# Nanobody recognition of a Flavobacteriales methyltransferase domain

The target is a methyltransferase type 12 domain-containing protein from Flavobacteriales.

Target sequence: MKTVPNETNIVDYYQKQIKKHGFGAKGMDWKNEETQFLRFKTINKFIDFSNMPSILDVGCGGGGYLKYCIDHDLDLKYKGIDIVPEMVERVKKVYGTDKALIKEIKDVSENFDYVIASGTYNAKLDVDSKDWEEYVFDSIKHMFRVSNHKVILNLMTPYVDYEYDRLYYPDLNRLTSYIVKNITRNFSIDHSYELYEFTLVIYK

Starting nanobody, numbered sequentially along the chain: EVQLVESGGGLVQAGGSLRLSCAASGSDLGAESMGWYRQAPGKQRVVVASILSGGSTTYSNSVKGRFTISRDNAKNTVYLQMNSLKPEDTAVYYCWLQDFMGFGYWGQGTQVTVSS

The predicted pose of the binder on its target:
């Protein structure tokens, strides 16, 4: 099992960003607000909300996914986890003390109907790509372990015009081979929307 | 630190054209979304156009058909080609960028003045 590589540097980076910018975009009146949340909309295509599902939000940040669900009148039993204390405290302060914990996915023992990660693994910062890949693959396996129905996550696509050194671009062959060998043959990839990313869905 | 530098503003006669550019520097976390907002005197800042990392564009109704947004992902640069300019387009134009971690950044703005 792998802990977050170089955790102290990652947490320090996000603490500095929160201090400078707050917990998210500080935009004015946005005509394209729906486009800004396209990632959350894509995740929700794979979730059945008819029975108030339990959802674990891995790398929950300041609670953007929960806010999206509330704003769209979706009922869920929400729990967020993040390694950045200020993110977790924000979620607790705004949405309730029971809504988030400082925790890594490897340490989660409770099962959830759906386990999601939105953008969680995109910034590897200065971590070696091979080390980050190992961490991401192991994290997906843990997400599957605690899911009842599906794991749903966004990752950067490797099919880009330009790669940034501090972002993680998975090798799709290695990723899909890992899933088939270690988890299940039942998955899908949604590469059909206008972001440099894809959504991976792994079915129980 | 991320910085956004706008250029290309100025004074132009009605019916004329301008091309705005905005270069982002210091962003190791890329640009998921880039766009242009404008603020006319005494008004709120409003969206003009936006473009996602995958190329999808959105325009306000007031500029549709006259303005074209484009981006160069390798240079972290967004462009706004403004044709058939009207006095109503007079405003300070602000570049905007949201990185792949959700943090947003604003430029300082460039003045566009369209004389009748």
């Amino acid at each position: 099992m792998k802990t977050v590589p170089n955790e102290t540097n990652i947490v320090d980076y996000y603490q500095k960003q929160i201090k400078k910018h707050g917990f998210g975009a500080k935009g004015m009146d946005w005509k394209n607000e729906e486009t800004q949340f396209l990632r959350f909309k894509t995740i929700n295509k794979f979730i059945d909300f008819s029975n108030m599902p339990s959802i674990l939000d891995v790398g929950c940040g300041g609670g953007g996914y929960l806010k999206y669900c509330i704003d769209h009148d979706l009922d869920l039993k929400y729990k967020g986890i993040d390694i950045v204390p200020e993110m977790v405290e924000r979620v607790k302060k705004v949405y309730g003390t029971d809504k988030a914990l400082i925790k890594e996915i490897k340490d989660v023992s409770e099962n959830f109907d759906y386990v999601i990660a939105s953008g969680t693994y995109n910034a590897k910062l200065d971590v070696d790509s091979k080390d980050w890949e190992e961490y991401v693959f192991d994290s997906i396996k843990h997400m599957f372990r605690v899911s009842n129905h599906k794991v749903i996550l966004n990752l950067m696509t490797p099919y880009v015009d330009y790669e940034y050194d501090r972002l993680y671009y998975p090798d799709l062959n290695r990723l899909t081979s890992y899933i088939v060998k270690n988890i299940t043959r039942n998955f899908s990839i949604d590469h059909s929307y206008e972001l440099y990313e894809f959504t991976l869905v792994i079915y129980k | 630190e991320v910085q956004l530098v706008e250029s290309g503003g100025g004074l132009v006669q009605a019916g004329g054209s301008l091309r705005l550019s905005c270069a982002a520097s210091g962003s190791d976390l890329g640009a998921e979304s880039m766009g242009w907002y404008r603020q006319a005197p005494g008004k709120q800042r409003v969206v003009v156009a936006s473009i996602l990392s995958g190329g999808s564009t959105t325009y306000s109704n007031s500029v549709k058909g006259r303005f074209t947004i484009s981006r160069d992902n390798a240079k972290n640069t967004v462009y706004l080609q403004m044709n058939s300019l009207k006095p109503e387009d007079t405003a300070v134009y602000y570049c905007w960028l949201q990185d792949f971690m959700g943090f947003g950044y604003w430029g300082q703005g460039t003045q566009v003045t369209v004389s009748s």

All structures and binding outcomes here are computed predictions, and none has been tested by experiment.

## 1. F103A

The binder's Phe103, in CDR3, rests against target Tyr14, Gln17 and His21. Trimming it to alanine is predicted to be harmless, though no improvement, so the starting design remains the parent. Ala103 only grazes target Gln17, Gly27 and Met28, which suggests that the interface can manage without the ring.

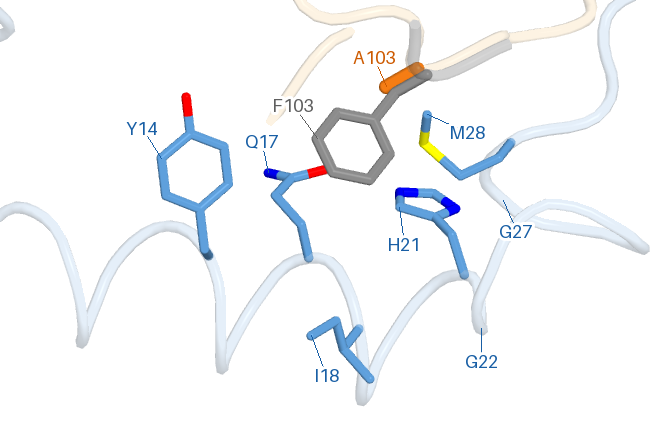
F103A near target Tyr14, Gln17 and His21, with the old side chain gray, the new one orange and target residues blue. Throughout, dashed lines are the polar contacts of just the one model drawn; a bond that most other predictions lack is treated as absent in the text.

## 2. G30L

Leucine replaces Gly30 of CDR1, which just brushes target Tyr164. By the model, this mutant is less likely to bind. It cannot be placed reliably on the target; the loop may lack room for a side chain or need glycine's backbone freedom.

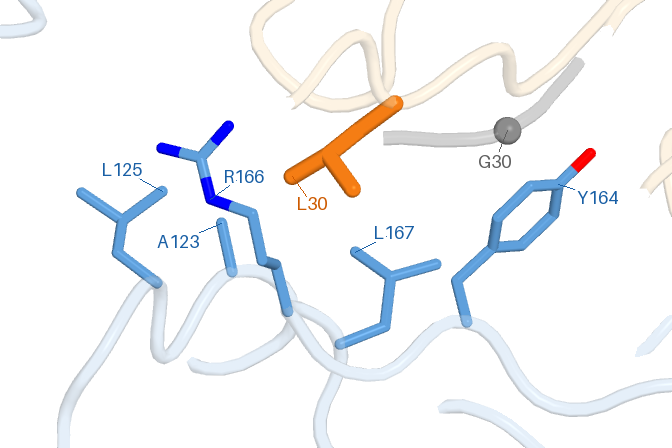
G30L with target Leu125, Tyr164 and Arg166.

## 3. L52K and Y59P

In CDR2, Leu52 lies against target Thr35 and Leu195, while the binder's Tyr59 has no lasting contact. Changing them to lysine and proline is predicted to be harmful. No dependable binding mode emerges. A charge beside the target's leucine and a proline straining the binder's fold are both plausible causes.

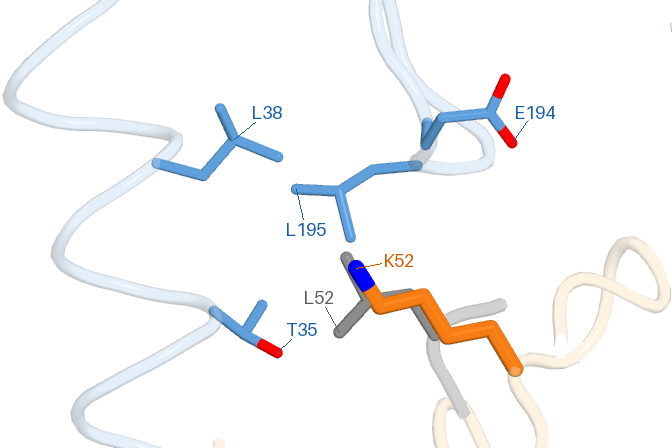
L52K with target Thr35, Glu194 and Leu195.

## 4. L29R

Arginine replaces the binder's Leu29, which nestles against target Tyr13 and Leu167. The mutant is predicted to bind more weakly, and its position is uncertain. A positive charge probably suits neither this hydrophobic patch nor the target's nearby Arg166.

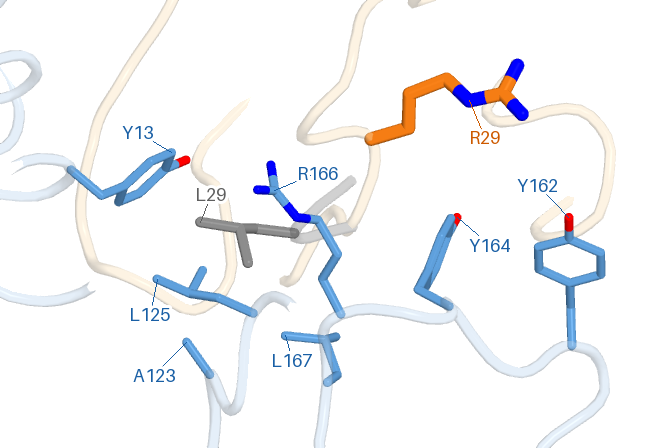
L29R laid onto the parent's pose, among target Tyr13, Arg166 and Leu167.

## 5. F103N

The CDR3 ring that meets target Tyr14, Gln17 and His21 now gives way to asparagine. The mutation is predicted to be damaging and leaves the complex poorly defined. Since alanine is tolerated, losing the ring cannot be the whole reason. The amide may shed water without finding hydrogen-bond partners in return.

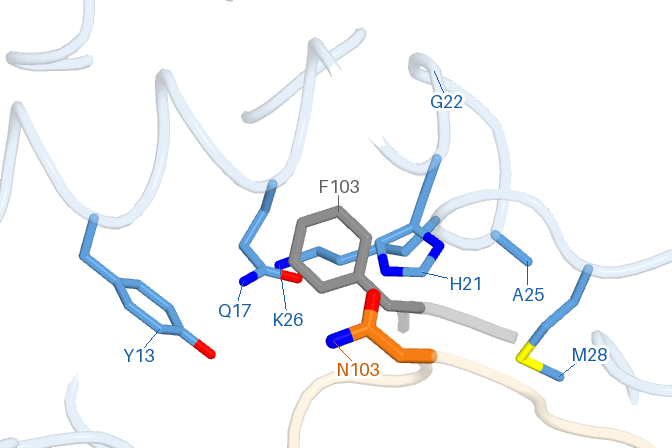
F103N with target Gln17, His21 and Gly22.

## 6. G102P and F103P

Prolines replace the binder's Gly102, whose backbone hydrogen-bonds to that of target Ala25, and Phe103, with its contacts to target Tyr14, Gln17 and His21. The model finds this mutant far less likely to bind and gives it no reliable orientation. Proline lacks a backbone NH and restricts the chain, so the pair probably disrupts both the hydrogen bond and the loop's shape.

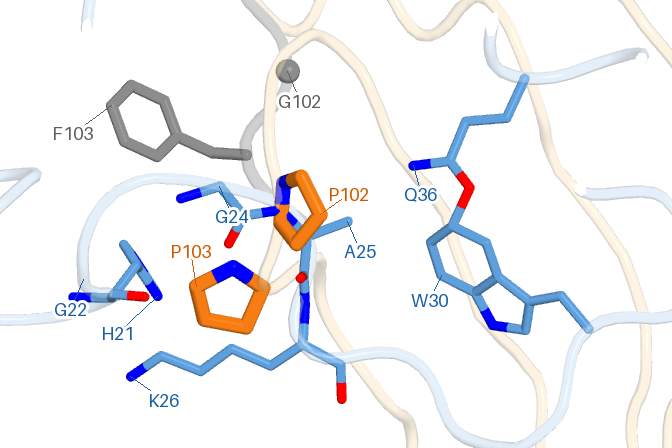
G102P and F103P laid onto the parent's pose, near target His21, Gly24 and Ala25.

## 7. D28F and L52G

The binder's Asp28, salt-bridged to target Arg166, becomes phenylalanine, and its Leu52, against target Thr35 and Leu195, becomes glycine. The pair is predicted to be tolerated, and the parent stands.

Neither new residue keeps a steady contact, and binder Leu29 leaves target Leu167. The binder's Ser27, however, gains a hydrogen bond to Arg166, perhaps offsetting the losses. Neither the salt bridge nor the Leu52 side chain appears essential.

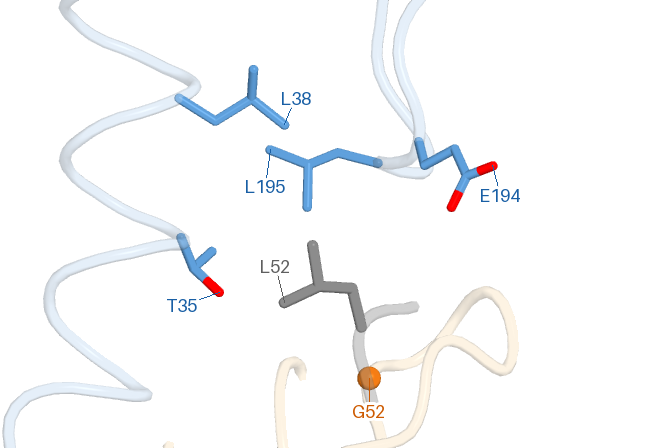
L52G with target Thr35 and Leu195.

## 8. S50L and L52F

Two CDR2 residues grow: Ser50, which has no regular target partner, and Leu52, which meets target Thr35 and Leu195. Weaker binding is predicted, with no trustworthy placement. Because a mutant with glycine at 52 is tolerated, crowding is a reasonable guess, though either mutation could be responsible.

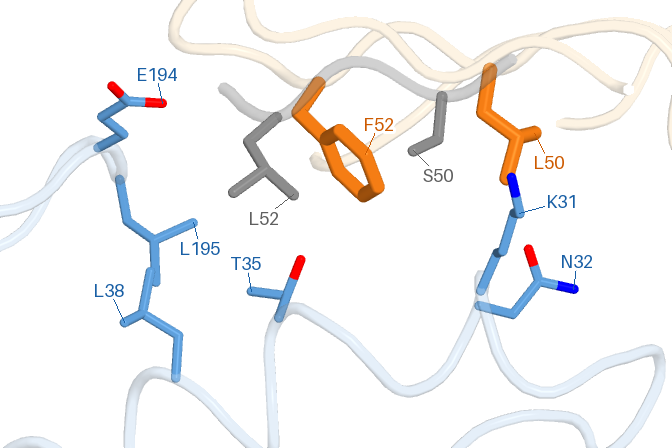
S50L and L52F with target Lys31, Thr35 and Leu195.

## 9. S27W and D28F

Aromatic side chains replace two CDR1 residues: Ser27, which skims target Tyr164, and Asp28, the salt-bridge partner of target Arg166. This mutant is predicted to bind more tightly and becomes the parent.

Trp27 lies against target Tyr13, Leu125 and Arg166, whereas Phe28 scarcely reaches the arginine. Binder Leu29 trades target Leu167 for Ala123, and binder Asn73 gains contact with target Tyr162. An indole suits both nonpolar groups and arginine's flat, charged end, which may explain the gain, although the two mutations are not separated here.

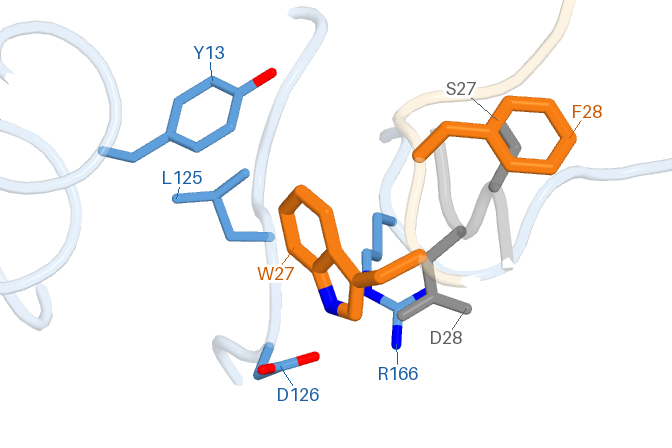
S27W and D28F near target Tyr13, Leu125 and Arg166, with the old binder laid onto the new pose.

## 10. G54P

Gly54 of CDR2, in faint contact with target Tyr196, becomes proline. The mutation is predicted to be advantageous and is carried forward. Pro54 settles against target Leu195 and Tyr196. Its ring offers nonpolar surface to both and may also hold the loop in a suitable shape.

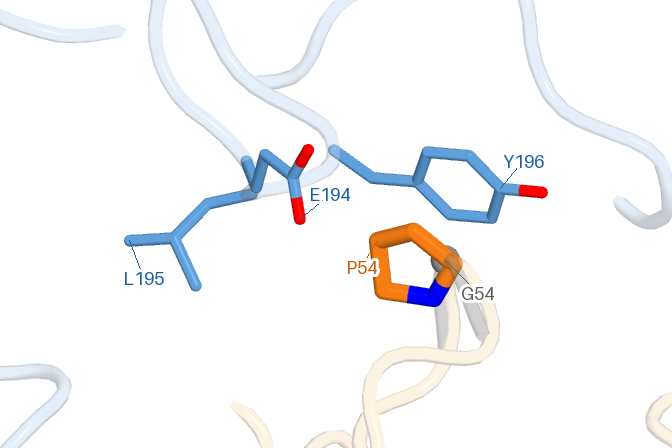
G54P with target Glu194, Leu195 and Tyr196.

## 11. W27S and L29F

The binder's Trp27, spanning target Tyr13, Leu125 and Arg166, reverts to serine, while its Leu29, now against target Tyr13, Ala123 and Arg166, becomes phenylalanine. Together they are predicted to be harmful, and neither is kept.

Ser27 hydrogen-bonds to Arg166, and Phe29 adds target Leu125 and Leu167 to the leucine's partners. Elsewhere some contacts form, but binder Leu52 leaves target Thr35 and binder Tyr105 loses a hydrogen bond to target Gln17. Richer local packing may come at the expense of the overall fit.

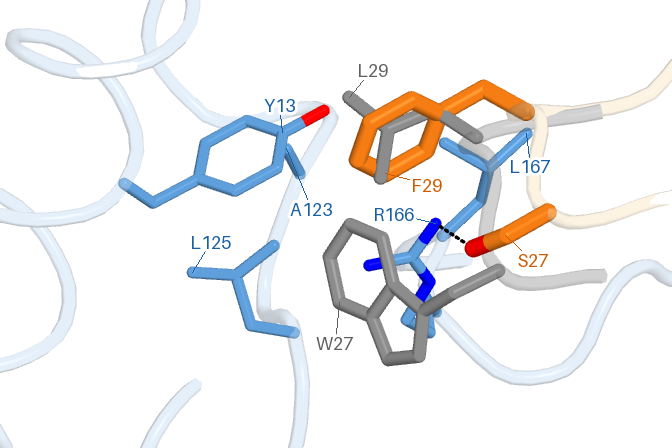
W27S and L29F with target Tyr13, Ala123, Leu125 and Arg166.

## 12. W27D

Aspartate replaces the binder's Trp27, removing the indole from target Tyr13, Leu125 and Arg166. By the model, binding is about as likely as before, and the parent is retained. Asp27 forms a salt bridge with Arg166, while binder Leu29 loses target Ala123. Charge pairing can apparently stand in for aromatic packing here.

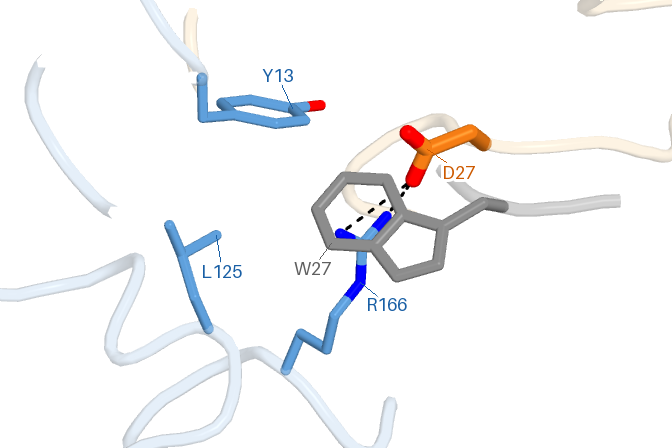
W27D with target Tyr13, Leu125 and Arg166.

## 13. Y105S

Tyr105 of CDR3 hydrogen-bonds to target Gln17 and leans on target His21. Shortening it to serine is predicted to be harmless, but the mutation is not adopted. Ser105 has no steady partner, and binder Leu29 picks up target Leu125. The tyrosine's contacts seem dispensable.

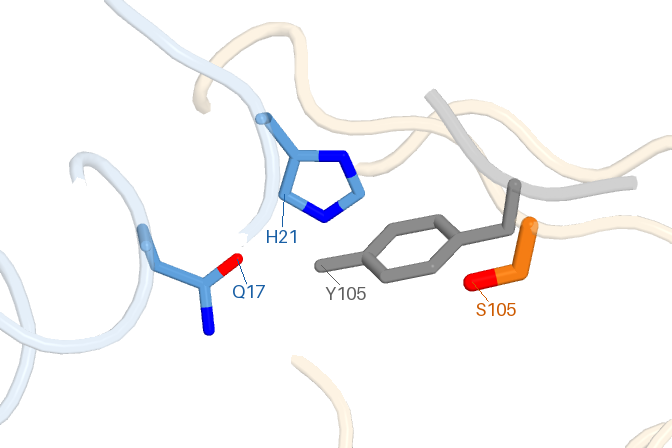
Y105S with target Gln17 and His21.

## 14. S56K and F103W

Lysine replaces the binder's Ser56, which grazes target Glu194, and tryptophan replaces its Phe103, here against target Tyr14 and Gln17. The combination is predicted to be helpful and gives the new parent.

Lys56 forms a salt bridge with target Glu34. Trp103 covers target Tyr14, Gln17, His21 and Gly24 and hydrogen-bonds to the backbone of Gly22, which a phenyl ring cannot do. Binder Val47 and Thr58 gain target Trp30 and Lys31, respectively, and binder Arg71 takes over from Asn76 in hydrogen-bonding to target Tyr164. Either mutation, or both, could supply the benefit.

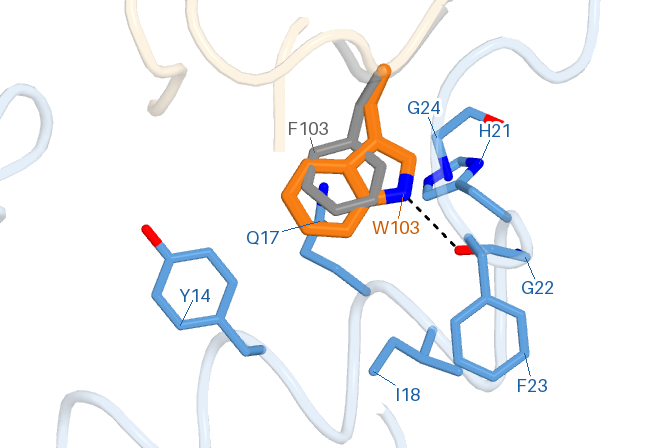
F103W with target Tyr14, Gln17, His21, Gly22 and Gly24.

## 15. W27V

Valine replaces the binder's Trp27, still against target Tyr13, Leu125 and Arg166. Predicted binding weakens, so tryptophan stays. Val27 makes no lasting contact, and although binder Phe28 takes up those target residues, the binder's Lys56 and Arg71 lose their bonds to target Glu34 and Tyr164. Valine has neither tryptophan's reach nor aspartate's charge, and the resulting adjustment may unsettle distant contacts.

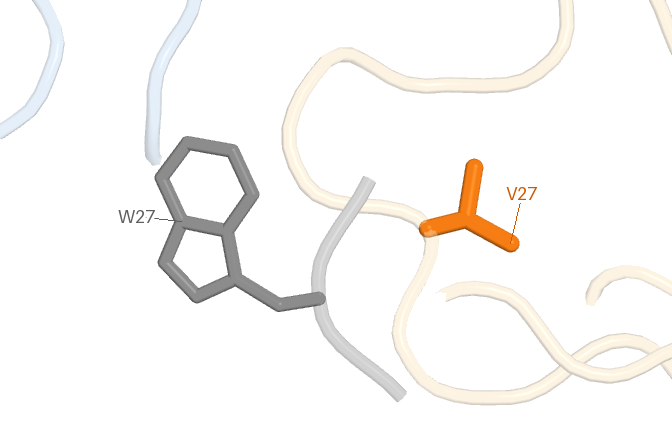
W27V, with the old binder laid onto the new pose.

## What the target asks of a binder

The best design is mutant 14, carrying S27W, D28F, G54P, S56K and F103W. Its interface is confidently modelled, and it is predicted to be far more likely to bind than the starting nanobody.

Final sequence: EVQLVESGGGLVQAGGSLRLSCAASGWFLGAESMGWYRQAPGKQRVVVASILSPGKTTYSNSVKGRFTISRDNAKNTVYLQMNSLKPEDTAVYYCWLQDFMGWGYWGQGTQVTVSS

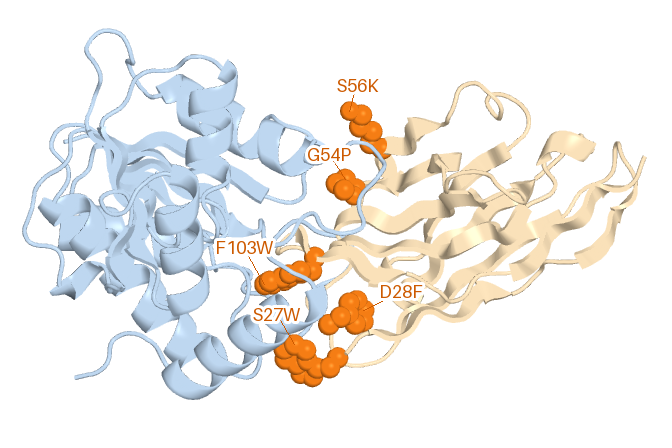
The final complex, with the target pale blue, the binder pale orange and the mutated side chains as orange spheres.

In CDR1, the predictions favor tryptophan at 27 against target Tyr13, Leu125 and Arg166, with aspartate as an alternative, along with leucine at 29 and glycine at 30. In CDR2, they favor proline at 54 against target Leu195 and Tyr196. Lysine at 56, facing target Glu34, is favored jointly with tryptophan at 103, beside target Tyr14 and His21. The neighboring CDR3 residues keep their roles: Gly102 bonds to the target's backbone, and Phe100 and Met101, never mutated, supply hydrophobic packing. Binder positions 28 and 105 appear more forgiving.

The predictions disfavor valine at 27, arginine at 29, leucine at 30 and asparagine at 103. As pairs, they also disfavor added bulk at 50 and 52, L52K with Y59P, W27S with L29F and, most strongly, prolines at 102 and 103.